# Reading the interface between a minibinder and a RidA family protein

The target is a RidA family protein from Tremellales: MFMGQRKAVGPASVFGSDVIVSGGLVFSAGAVGEDEQGKLVEGTVRDRTKAAMQVVERRLATVGLDWTDVVHVTIYLSKYEQDFAAFNQAYAEGLPKDVPPPVRICVGVAALYAGTDVELSVVAALRETAA

The starting design is a helical minibinder of 94 residues: SRERRRRWERAARAAIERMRRLLEELARRDPIVRELLERTLEIIKDMPLEDQYRSMVGFLRFVLRLRGPLLDPEFVKRIEAEMDRIIAEAEAAR

The two are predicted to dock like this:
């Protein structure tokens, strides 16, 4: 029987969905440092990291989750050497303090959407139902 | 409030239609955009209004990034300016 069917939540286009729920996991589309209207925020990688984490927070909220439910983060930096320290500081400030942090990969890439400097790929776990 | 929710819903529907018209202008110049638009509209047609609106914003921004460099720069600049006005007007109604 189909118990693990995938379910799309939130906005989408032919290129993808913002959120897919499948197999007890929640997959988020790549999150760049956008404001609530989808416009890239100005400033430094610190500002865009905070904005990208807020995009993740808003997407997780559509399925009743938050950053404490995130189990895996992949981080893409288009200016790795320049931005690594500032990224890490902003990222650590945005993480919840009372749970273990998610597993993490951080890599440099040649380019990101719209020429931006940071993108996050996030997987979260649905909360277990209490019996 | 109920009146604020109704105002937002009217603004969002208007914004979606106006963005659809901008996408039609792009599609008349680029058959790839025609195909992408048709498929995206089918994907979002039964979503809640807020999700349809946000989908259209995201799709229009992405299409301009993907295909805009292949089009007349003055045309693209006009479409981008119109998109920004549409979004600003809709957001003002929240």

The binder sits against three target loops. Its helices 2 and 3, and the connection between them, meet the loop running from target G10 to F15. Helix 3 also reaches the target's E36 to K39 stretch and its Y113 and A114, while helix 4 rests against target Q37.

Nothing here is measured in a lab: every structure and outcome is a computational prediction. Each variant is compared with the parent sequence, meaning the best design so far.

## Along the target's G10 to F15 loop

The first variant makes two swaps in helix 2, R39->Q and I44->F, and is a far poorer predicted binder. In the parent sequence, binder R39 lies against target V14, and binder I44 just grazes target A12. The variant cannot be placed reliably, so its contacts are unknown. A shorter glutamine might cover the valine less well, or the phenylalanine might crowd the loop.

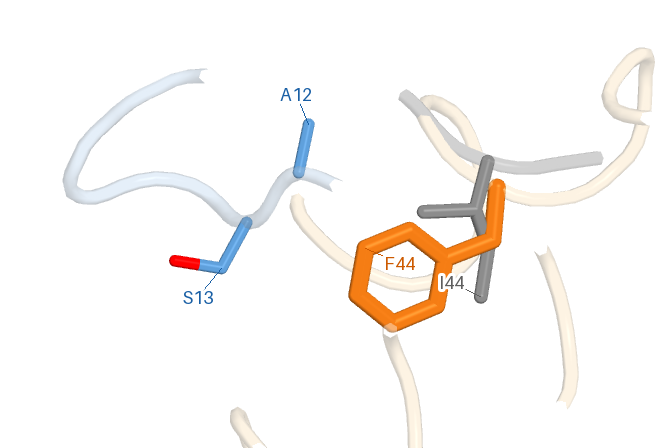
The I44->F swap is overlaid on the parent's pose near target A12 and S13, with the old side chain gray, the new one orange and target residues blue. Each close-up shows one of several predicted models, with close polar atoms joined by dashes; the description keeps to bonds found in a majority of the models.

In helix 3, R54->F with S55->K is predicted to be severely damaging. Both original residues touch target P11 and hydrogen-bond to the target backbone, R54 at E36 and S55 at A12. No dependable pose emerges after the swaps. Phenylalanine cannot supply arginine's hydrogen bond, and lysine may be too long for the serine's space, so either could be responsible.

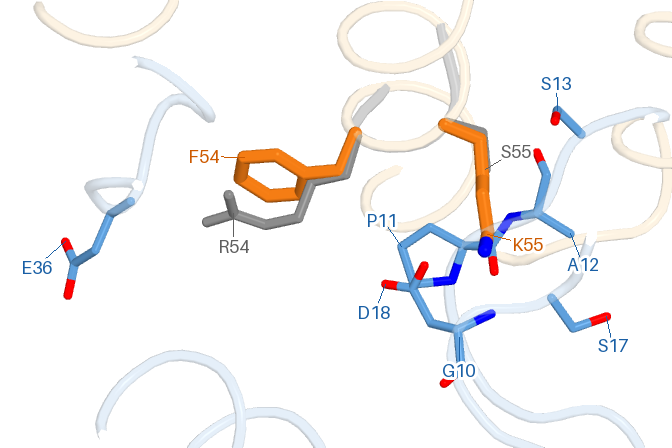
S55->K and R54->F are superimposed on the parent's pose, with target G10 to S13, S17, D18 and E36.

## Around target E36 to K39

Pairing D51->L with R61->E, again in helix 3, is predicted to impair binding greatly. Binder D51 normally touches target G10, while binder R61 hydrogen-bonds to the backbone of target Q37 and G38 and leans on G38 and K39. The variant's position is uncertain. Glutamate reverses the charge and cannot donate those bonds, a plausible cost, although the leucine may matter too.

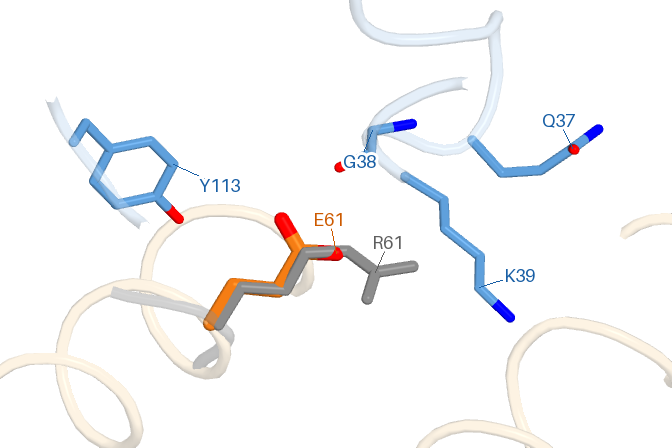
R61->E is laid over the parent's pose beside target Q37, G38, K39 and Y113.

The variant carrying R2->E in helix 1 and E91->A in helix 4 outperforms the parent sequence in silico. Binder position 2 makes no lasting target contact with either side chain, and position 91 touches target Q37 with both. The contacts do not explain the gain, though both swaps might steady the binder's helices. This variant becomes the parent sequence.

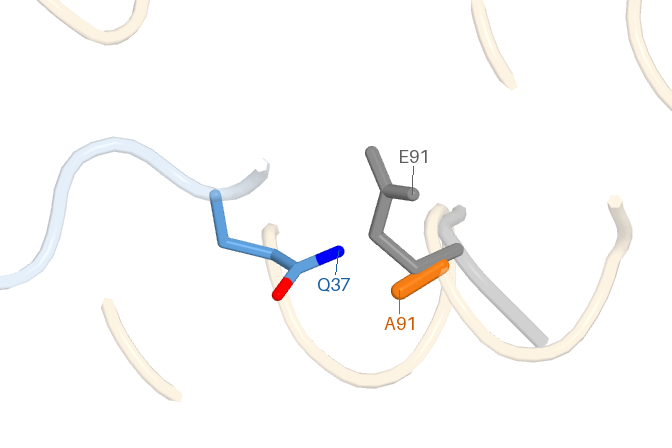
The binder's E91->A swap is shown beside target Q37.

Back in helix 3, R54->L with R61->Y underperforms by a wide margin in silico. The two arginines provide hydrogen bonds to the backbone of target E36, Q37 and G38, and the variant has no trustworthy pose. Leucine cannot make such side-chain bonds, and tyrosine offers only a hydroxyl on a rigid ring. Exposed backbone probably suits flexible donors better.

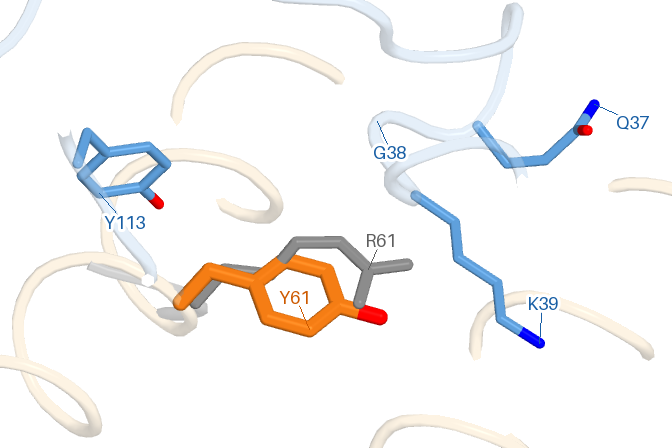
R61->Y is overlaid on the parent's pose, with target Q37, G38, K39 and Y113.

## Toward target F15, Y113 and A114

The next variant combines M47->G in the loop after helix 2, F62->W in helix 3 and I87->L in helix 4, and it is a poorer predicted binder. Glycine gives up the methionine's contact with target P11 and A12, and leucine loses the isoleucine's contact with target Q37. Tryptophan still meets target F15 and Y113. Lost packing is a likely cause, but no single swap can be blamed.

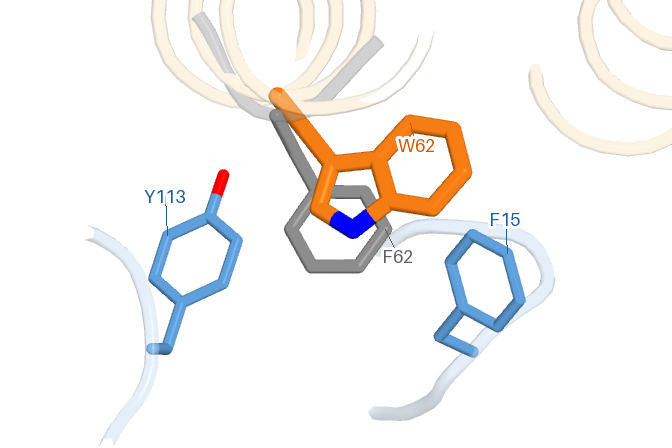
The binder's F62->W swap appears with target F15 and Y113.

Trimming two helix 3 side chains, R54->A and L66->A, is predicted to be damaging. Binder A54 still touches target P11 but cannot bond to the backbone of target E36, and binder A66 loses a faint contact with target F15. Elsewhere, binder M47 parts from target P11 and binder F62 from target Y113, suggesting that the smaller side chains let the interface shift.

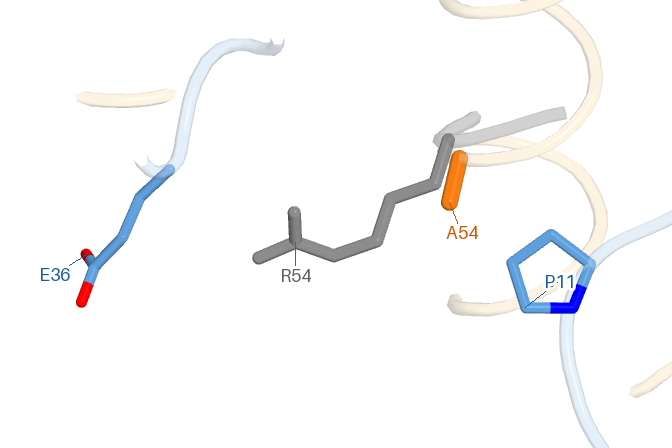
R54->A is shown with target P11 and E36.

On its own, R65->F in helix 3 is predicted to improve binding. The arginine lies against target Y113 and A114 and, in this parent sequence, hydrogen-bonds to Y113. Phenylalanine keeps both neighbors without that bond, and binder M47 loses touch with target P11. The ring may fit this partly nonpolar patch better than a long charged chain does. The swap is carried forward.

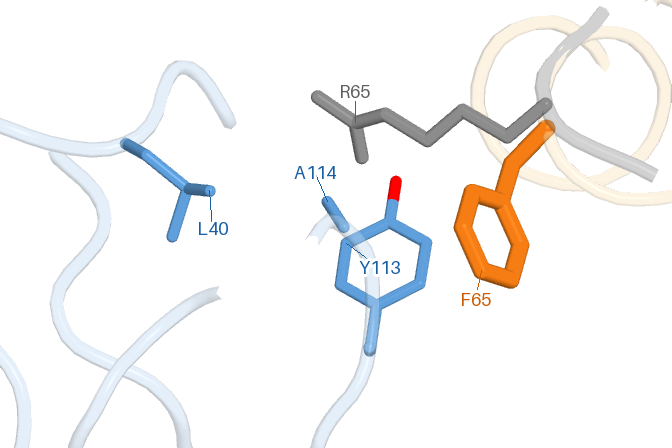
R65->F is shown among target L40, Y113 and A114.

Together, K45->E in helix 2 and F62->R and F65->N in helix 3 are predicted to be advantageous. Binder R62 keeps the packing against target F15 and Y113 and adds a hydrogen bond to Y113. Binder N65 still meets target Y113 and A114, and binder I43 gains contact with target S13. Position 45 has no persistent target contact before or after. Arginine's combination of a nonpolar stem and a polar tip may help, but its share is not isolated. All three swaps enter the parent sequence.

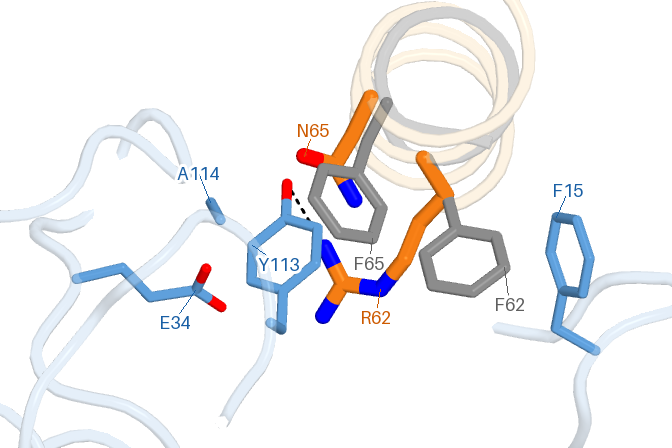
F62->R and F65->N are drawn with target F15, E34, Y113 and A114.

## Where helices 2 and 3 meet the target loops

The single helix 2 swap L36->K gives a much poorer predicted binder. Lysine touches target V14 and F15 just as leucine does, and binder I43 gains contact with target A12, but the hydrogen bond from binder R62 to target Y113 disappears. Placing a charge against two hydrophobic side chains is probably costly. A residue can keep its neighbors and still be chemically ill suited to them.

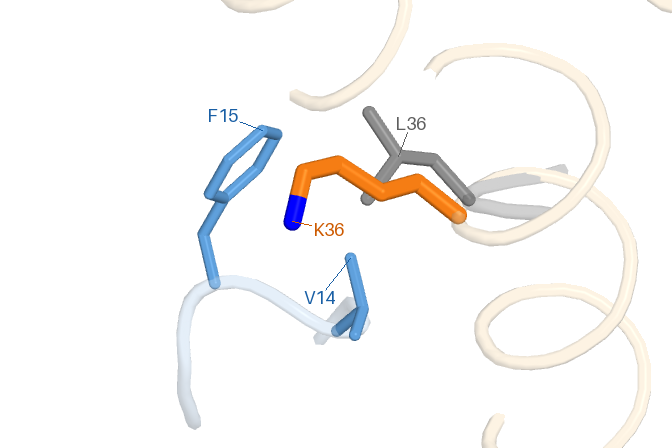
The binder's L36->K swap is shown against target V14 and F15.

A variant with M47->G in the loop and D51->E in helix 3 underperforms in silico. Glycine loses the contact with target A12, while glutamate stays on target G10 and adds a hydrogen bond to its backbone. Binder I43 also reaches target A12, and target Y113 gains a hydrogen bond with binder N65 and packing from binder L66. These additions do not account for the decline. Both variants containing G47 fare worse, which hints at a cost from lost packing or a looser loop, though neither tests it alone.

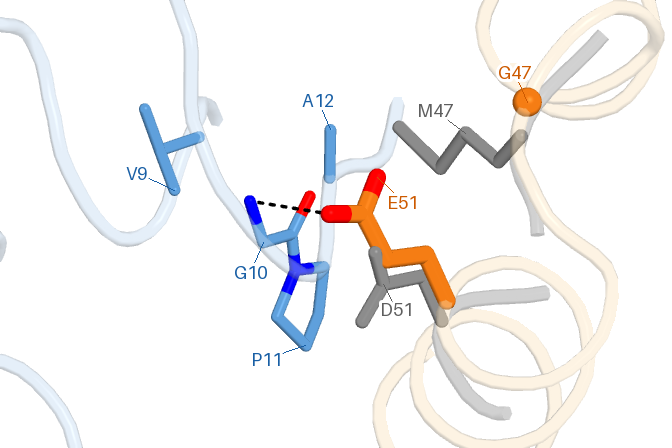
D51->E and M47->G appear alongside target V9, G10, P11 and A12.

Combining D51->T and R62->I in helix 3 is predicted to be highly damaging. In the parent sequence, D51 sits on target G10, and R62 spans target F15 and Y113, bonding to the latter. No reliable arrangement is found for the variant. Isoleucine cannot make that hydrogen bond, and both new residues branch close to the backbone, which tends to be unfavorable in a helix.

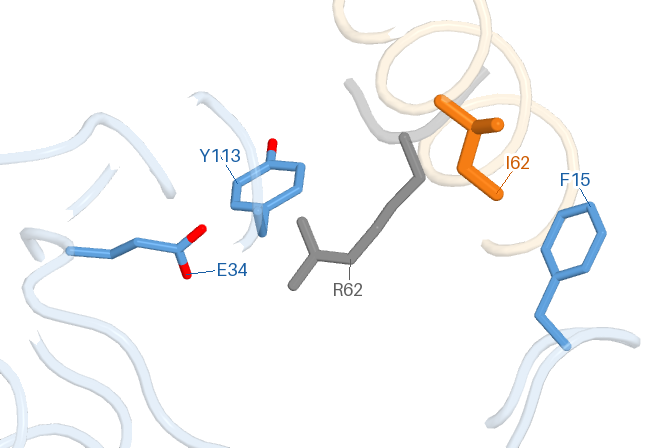
R62->I is drawn with target F15, E34 and Y113.

Made alone, the helix 3 swap F59->I is predicted to impair binding. Either side chain touches target S13 and F15. With isoleucine, however, binder I43 leaves target S13 and binder R62 loses its hydrogen bond to target Y113. The broad aromatic ring may hold the interface at a spacing that lets these other contacts form.

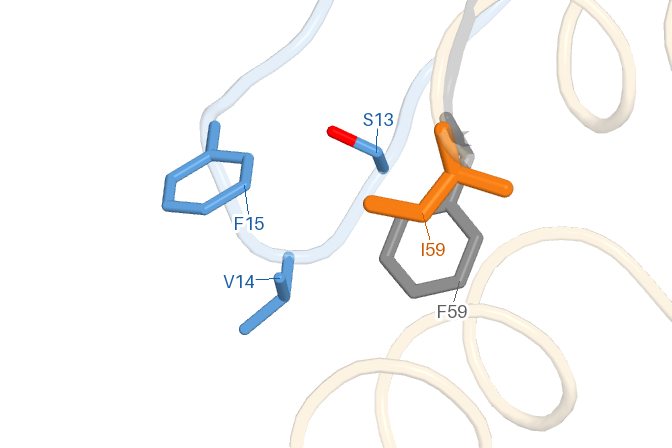
F59->I is shown next to target S13, V14 and F15.

With D51->N and R62->L, the design becomes a far poorer predicted binder. Its pose is too uncertain to show what becomes of the contacts with target G10, F15 and Y113. Leucine suits helices well, so branching near the backbone cannot be the explanation here. The missing hydrogen-bond donor at binder position 62 or the missing negative charge at 51 could each contribute.

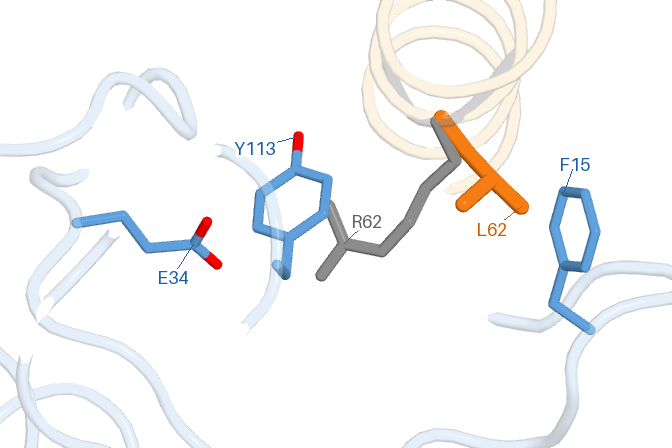
R62->L is superimposed on the parent's pose near target F15, E34 and Y113.

T40->P in helix 2, together with the reversion R62->F, is predicted to impair binding sharply. Binder T40 ordinarily rests on target S13 and hydrogen-bonds to the backbone of target V14, while binder R62 bonds to target Y113. The variant has no convincing placement. Neither new side chain can form those bonds, and proline may also distort the helix. Earlier parent sequences dock with F62, which casts suspicion on the proline without isolating it.

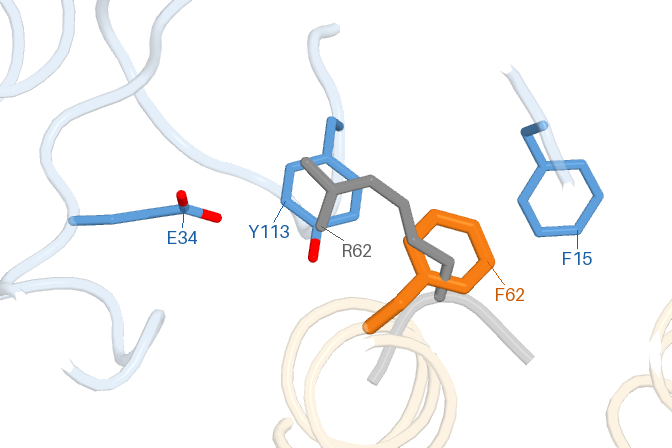
R62->F is shown with target F15, E34 and Y113.

A variant joining I43->L in helix 2 with R62->F and N65->A in helix 3 underperforms heavily in silico. Binder position 43 shifts from target S13 and V14 to A12 and S13. Binder F62 meets target F15 and Y113 without the hydrogen bond, and binder A65 keeps target Y113 but loses A114. Small losses on two target loops may add up to a large one.

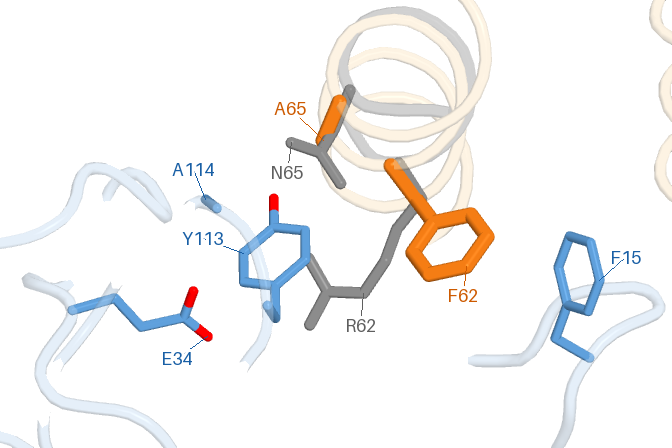
R62->F and N65->A are drawn with target F15, E34, Y113 and A114.

## The interface as a whole

The best design overall is the last parent sequence: SEERRRRWERAARAAIERMRRLLEELARRDPIVRELLERTLEIIEDMPLEDQYRSMVGFLRRVLNLRGPLLDPEFVKRIEAEMDRIIAEAAAAR

Relative to the start, it carries R2->E, K45->E, F62->R, R65->N and E91->A, with position 65 having passed through phenylalanine. It is a far better predicted binder than the starting design, and its interface is modelled with confidence.

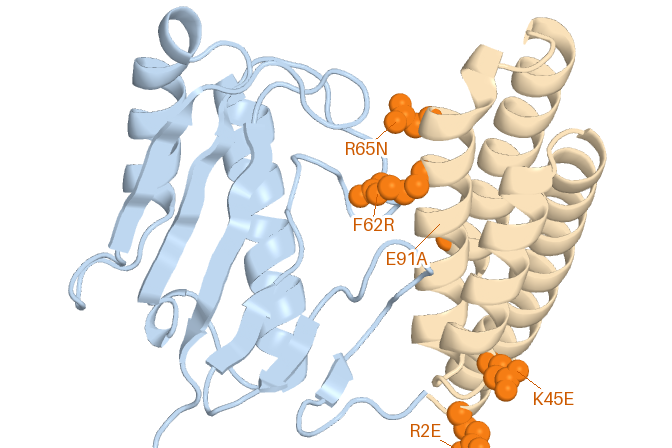
The final complex shows the target in pale blue and the binder in pale orange, with side chains that differ from the start as orange spheres.

Along the target's G10 to F15 loop, the predictions favor nonpolar cover combined with small hydrogen-bonding side chains. The clearest evidence, from single swaps, supports leucine over lysine at binder position 36 and phenylalanine over isoleucine at 59. Binder R39, I43, M47 and D51 complete the packing, while T40 and S55 bond to the target backbone.

Facing target E36 to K39, the favored designs keep long hydrogen-bond donors, the arginines at binder positions 54 and 61, with binder I87 resting on target Q37. Near target Y113 and A114, the best predicted combination is an arginine at binder position 62, which both packs and bonds, and an uncharged residue at 65 that reaches both target residues, as asparagine does.

The predictions argue against putting a lysine at binder position 36, beside target V14 and F15. More tentatively, since these swaps come in combinations, they also disfavor proline at binder position 40, glycine at 47, bulkier residues at 44 and 55, replacing D51, and giving up the arginines at 54, 61 and 62.